# Shaping a minibinder around a phenylalanine on a universal stress protein

A phenylalanine on a short helix is the most distinctive residue of this site on a universal stress protein from Alicyclobacillus. It is followed by a loop rich in glycine and proline, then a helix with both nonpolar and charged side chains. A separate loop brings an arginine close by.

Target sequence: MNTVILAVDGSKPSEKAAASAADLLKHYPEARLIVVYAVHPAAFAGGGPVPPSVFEILDQEAQKLWERTRKVLDGLEERATFRTLTGHPVQVICSLAEQEHADLIVMGSHGRSAIDRVILGSVSHGVLNRAARPVLVVR

Starting minibinder, 70 residues: MERRERFLERIERLFRIMREMVKFYYENWLRDRERIGLEEATERFVRNLRNGLRVFLKMLREEIEDYLAQ

Here is the predicted structure of the unmutated complex.
Amino acid sequence: MNTVILAVDGSKPSEKAAASAADLLKHYPEARLIVVYAVHPAAFAGGGPVPPSVFEILDQEAQKLWERTRKVLDGLEERATFRTLTGHPVQVICSLAEQEHADLIVMGSHGRSAIDRVILGSVSHGVLNRAARPVLVVR
Amino acid sequence: MERRERFLERIERLFRIMREMVKFYYENWLRDRERIGLEEATERFVRNLRNGLRVFLKMLREEIEDYLAQ
């Protein structure tokens, strides 16, 4: 196990996924972690133009999210790289996994939704359907 | 972080994004009306604002529902 991708979005399942990734790093001393936050600014505009100030807002959110994620990694953050990537989350996560030859993708079962009747969110479902790499979905 | 504080932070972010979008579309309208005429500039402004508002309201509803479901 050399390269692990952790997809985060600030949700509780995402935080649990980060904790699981940290535990994996403890058992695989050679492994590195890539923490990815997928941003989709065009989604806020519904197809219209997006000002630079919206990209700035989303970048500030990404920095706050990384700060929270680092706390969950608790001393393992030196083995982690934080990436903010623009695009549809499923495509971004799967493409990064292929580019980096990831041994594992770790992610939460659902995003910000708290609907208990939903076993998988749209992003985790899409990643499971499209990824050619092993996926660990954390509830 | 308390779920109330996280909720309020996310709501504030949504309003900030919407405010920047509306501001940007209005500034575009000011420039466009001089360049391409009032009618076409207004049509672009209204379309962009409608699309942005639809997404904003969808995201806001999702945040409210997530908070109430916890």

All structures and binding effects here were computed, not measured.

At the start, binder I17 on helix 1 and V55 and M59 on helix 2 surrounded that phenylalanine, target F44. Binder M21, F24 and Y25 covered the target's proline loop, while binder R6, R10 and R13 faced its charged residues. Each variant was made from the best design so far, called the template, and compared with it.

## R13→W and E63→D

Combining R13→W on helix 1 with E63→D on helix 2 left the ranking about the same. R13 had formed a salt bridge with target E61 while sitting near the like charge of target R112. Tryptophan instead lay against target F44, I57, L58 and E61, and D63 only grazed R112. New packing may have offset the lost ion pair. Neither change was kept.

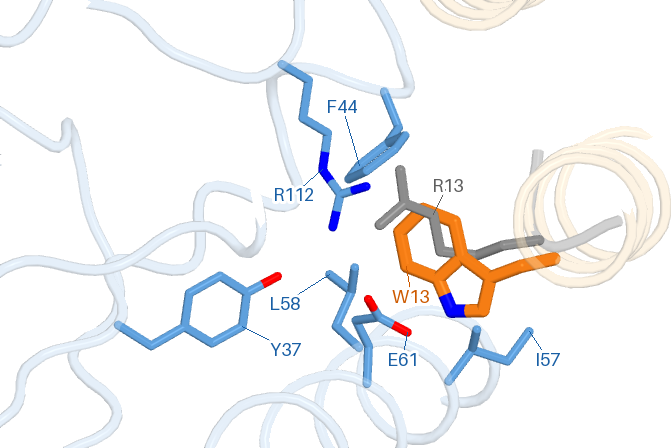
R13→W near target F44, I57, L58 and E61, with the old side chain gray, the new one orange and target residues blue. Throughout, dashed lines are the polar contacts of just the one model drawn; the text counts only contacts that most of the models share.

## F24→H and D66→E

The variant with F24→H on helix 1 and D66→E on helix 2 was a poorer predicted binder. F24 had covered target P49, V50 and P51. In a shifted pose, histidine kept P51 and hydrogen-bonded to the P49 backbone, while binder Y25 left P49 for the target F44 backbone. E66 reached target S11 and P13, where D66 had only brushed target R112 and A114. The proline loop probably prefers a nonpolar ring, though neither change was isolated.

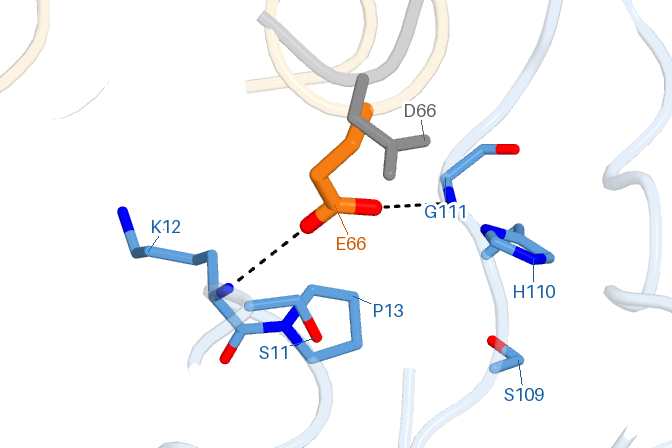
D66→E near target S11, K12 and P13, with the old binder laid onto the new pose.

## E20→K and Y25→F

With E20→K and Y25→F, both on helix 1, the design was far less likely to bind, by the model, and could not be placed reliably. In the template, E20 had hydrogen-bonded to target S53, and Y25 to the target P49 backbone. Reversing one charge and removing a hydroxyl could have broken both links.

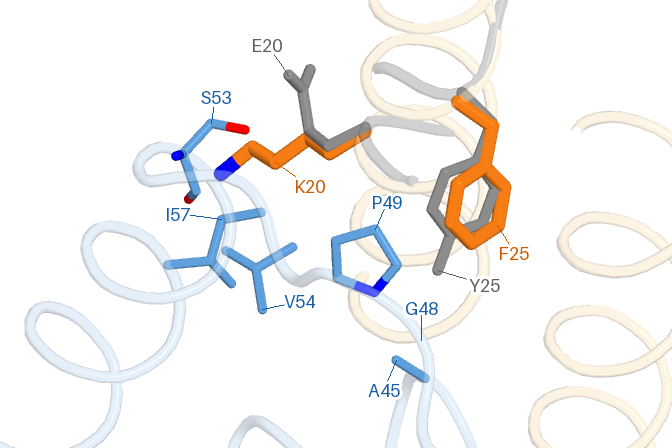
E20→K and Y25→F near target S53 and P49, with the variant laid onto the template's pose.

## M18→K and M21→K

The helix 1 pair M18→K and M21→K ranked far lower. Position 18 made no lasting contact before or after, but M21 had nestled against target A45, P51 and V54. K21 merely skimmed the surface, the pose moved, and binder I17 and V55 both lost target F44. The cost of burying a charge in a nonpolar patch is a likely cause.

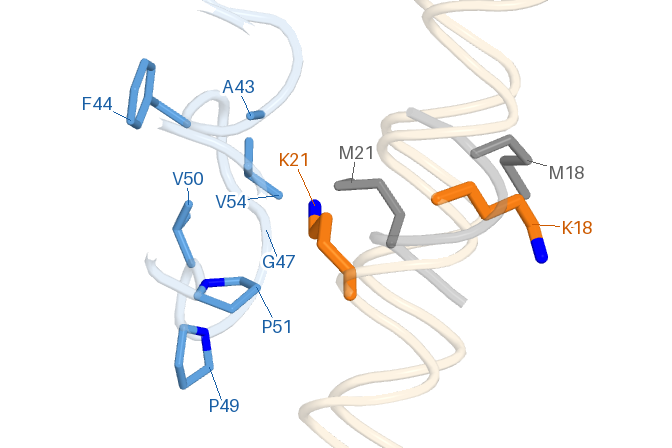
M21→K and M18→K with target A43, F44, P51 and V54.

## R10→Q and A69→K

Predicted affinity hardly moved with R10→Q on helix 1 and A69→K on helix 2. R10 had rested against target R112, which glutamine only brushed, and K69 gained faint contact with target I115 and D116. Binder R6 lost its salt bridge to target E15 at no evident net cost. The starting design remained the template.

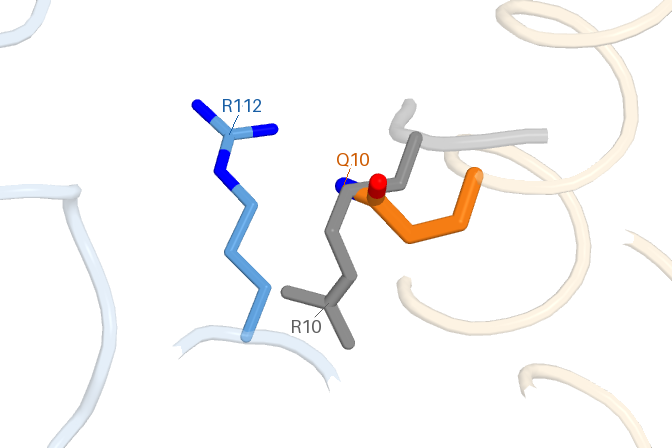
R10→Q beside target R112.

## V55→A and M59→A

Trimming helix 2 with V55→A and M59→A was expected to reduce affinity. Both original side chains had leaned on target F44. A55 still did, but A59 no longer held any contact, which presumably left the ring less well covered.

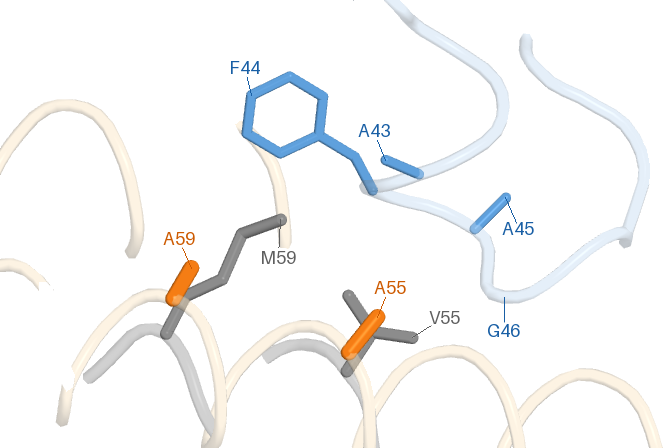
V55→A and M59→A near target A43, F44, A45 and G46.

## R10→D and D66→Q

R10→D with D66→Q gave a better predicted binder. Where R10 had put one positive side chain against another, aspartate formed a salt bridge with target R112. Position 66 stayed peripheral, adding only light touches on target S11 and K12, and binder M21 gained target V50. Charge complementarity is the likeliest explanation, although the changes were not separated. Both entered the template.

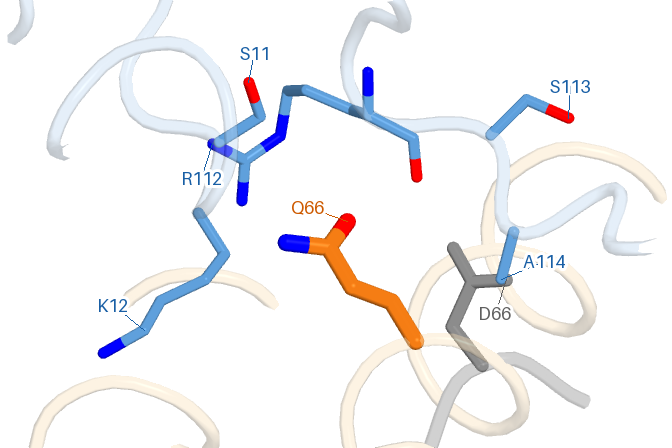
D66→Q near target S11, K12, R112 and A114.

## R16→Q and E65→K

R16→Q on helix 1 and E65→K on helix 2 were together expected neither to help nor to hurt. Glutamine retained the contact with target I57 and removed a positive charge near target K64, while position 65 lost a marginal touch on target A114. Among other rearrangements, binder E63 lost a salt bridge to target R112. The template stayed as it was.

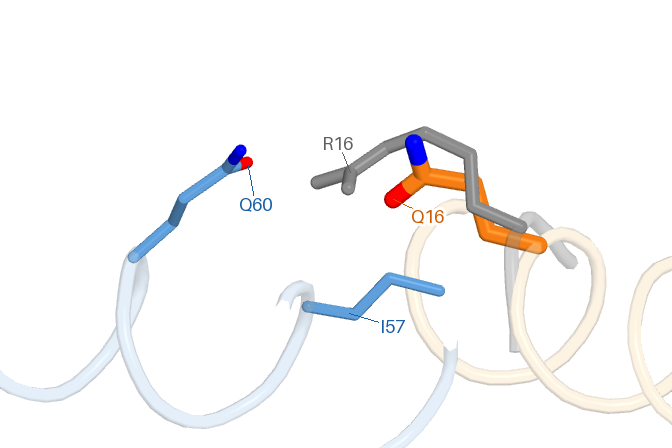
R16→Q beside target I57 and Q60.

## N51→G and M59→H

The helix 2 changes N51→G and M59→H ranked higher, and both were carried forward. M59 had lain against target A43 and F44. Histidine stayed on F44 and added a hydrogen bond to the A43 backbone, while glycine gave up most of N51's contact with target G46. A compact ring that can both pack and hydrogen-bond plausibly suits this spot, though glycine may have contributed too.

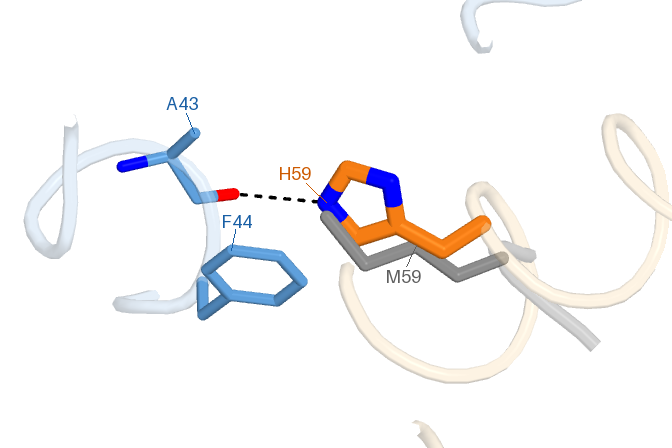
M59→H beside target A43 and F44.

## D10→K and I17→D

D10→K and I17→D, on helix 1, were expected to reduce affinity sharply, and no trustworthy pose emerged. I17 had sat among target F44, V54 and I57, an unfavorable place to bury a carboxylate. Lysine also put a positive charge where D10 had paired with target R112. Either could explain the loss.

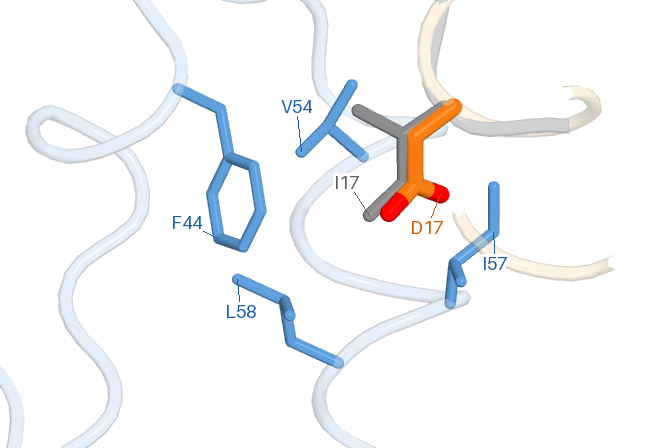
I17→D among target F44, V54, I57 and L58, with the variant laid onto the template's pose.

## D10→S and H59→W

By the model, D10→S with H59→W was less likely to bind. Serine gave up the salt bridge and scarcely reached target R112. Tryptophan preserved histidine's contacts with target A43 and F44 and added packing on A43. That points to the missing charge as the cause, but a penalty for the larger ring cannot be excluded.

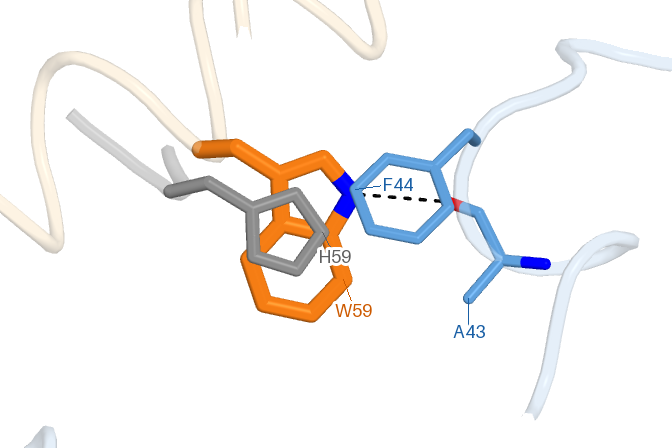
H59→W beside target A43 and F44.

## D10→E and R16→K

The charge-preserving pair D10→E and R16→K ranked lower. E10 still paired with target R112, and K16 still touched target I57, so the direct contacts do not explain the result. Elsewhere, binder R13 left I57 and lay against R112, and binder E63 lost its bridge to R112. Side-chain length may matter in this charged cluster.

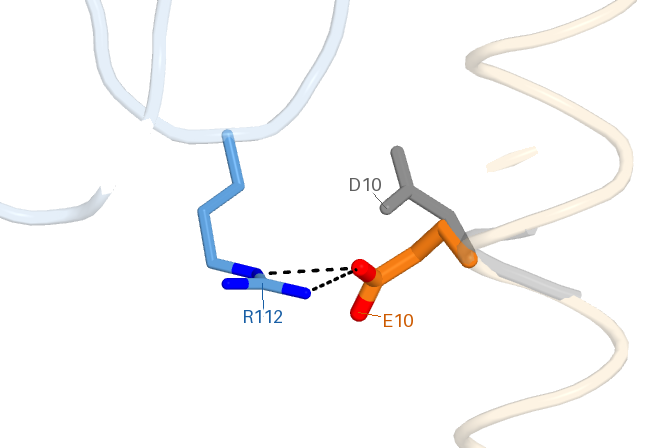
D10→E beside target R112, with the old binder laid onto the new pose.

## M21→L and E62→D

M21→L on helix 1 and E62→D on helix 2 were expected to enhance affinity, and both joined the template. Methionine had touched target V50, P51 and V54, whereas leucine settled on target A45 and V54. D62 kept the contact with target S113, and binder L14 gained target F44. A snugger nonpolar fit could account for the gain, but the shorter acid may share the credit.

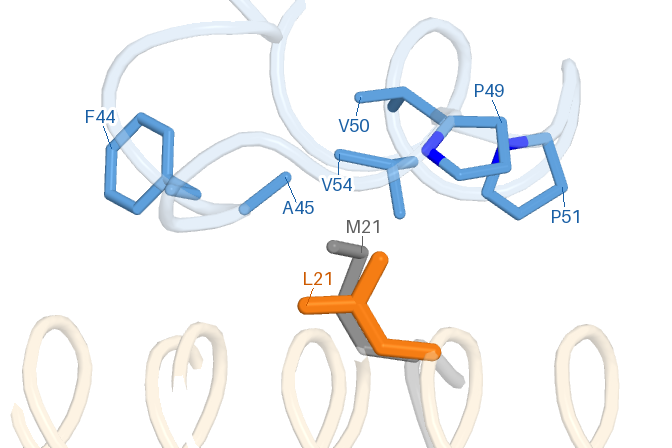
M21→L among target F44, A45, V50, P51 and V54.

## Y25→F and E63→I

Pairing Y25→F with E63→I produced a poorer predicted binder. F25 still lay on target P49 but lost the backbone hydrogen bond and the contact with target G48. I63 gave up the salt bridge to target R112 with nothing in its place. That bridge had vanished at little net cost in the R16→Q and E65→K variant, so the missing hydroxyl is the stronger suspect.

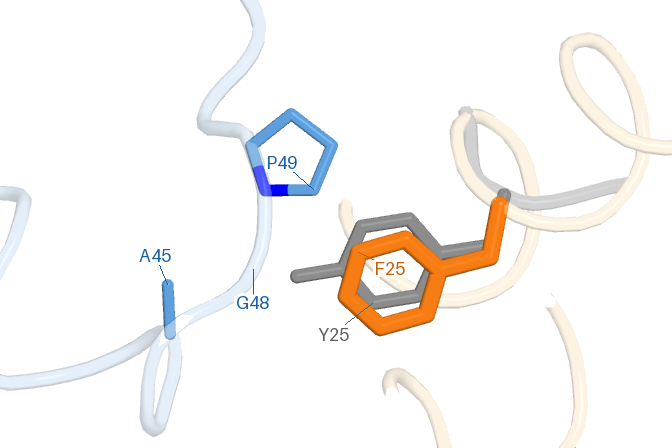
Y25→F near target A45, G48 and P49.

## L14→K and D62→A

L14→K on helix 1, made with D62→A, was expected to hurt badly. Leucine's contact with target F44 gave way to a positive charge near target R112, while alanine still touched target S113 as aspartate had. Lost packing plus repulsion at position 14 seems the more probable cause.

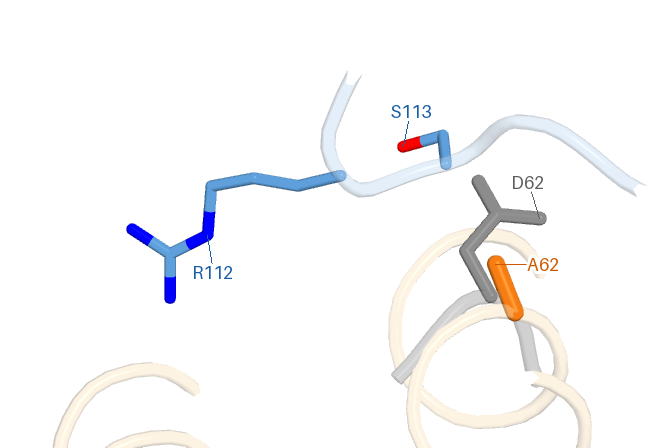
D62→A beside target R112 and S113.

## R6→A and F24→M

The helix 1 variant R6→A and F24→M ranked far lower. R6 had paired with target E15 and rested on target R68, but in a shifted pose A6 met target R112. Methionine kept target P49 and P51 yet lost V50, and binder I17 came off target I57. Weakening two distant points on the helix may have let it slip.

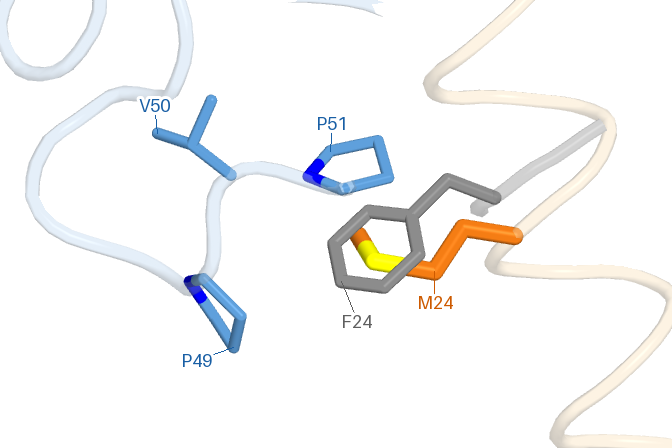
F24→M against target P49, V50 and P51.

## What this target wants from a binder

The best design carried R10→D, M21→L, N51→G, M59→H, E62→D and D66→Q. It ranked far higher than the start, and its interface was predicted with confidence.

Final sequence: MERRERFLEDIERLFRIMRELVKFYYENWLRDRERIGLEEATERFVRNLRGGLRVFLKHLRDEIEQYLAQ

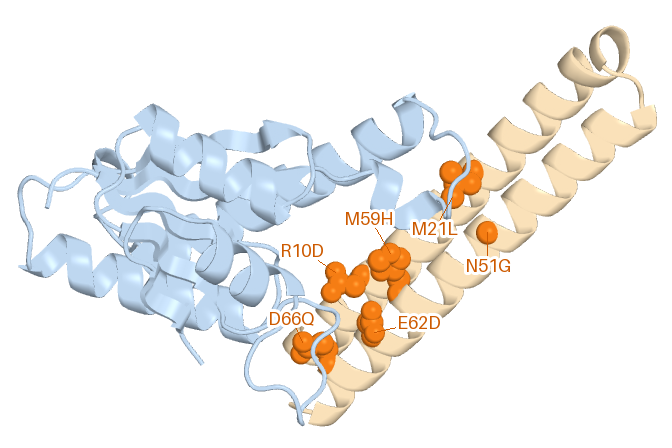
The final complex, with the target pale blue, the binder pale orange and side chains that differ from the start as orange spheres.

The predictions favored enclosing target F44 with nonpolar side chains at binder positions 14, 17 and 55, with leucine nearby at 21 and a histidine at 59 that also bonded to the target backbone. Along the proline loop and adjoining helix, they favored binder F24 for packing, Y25 for its hydrogen bond to target P49, and E20 for one to target S53. Opposite target R112, they preferred a short acid at binder position 10.

Since changes came in pairs, these assignments remain inferences. The predictions argued most strongly against charges at binder positions 14, 17 and 21. They also discouraged shrinking 55 and 59 together, replacing F24, or removing the hydroxyl of Y25.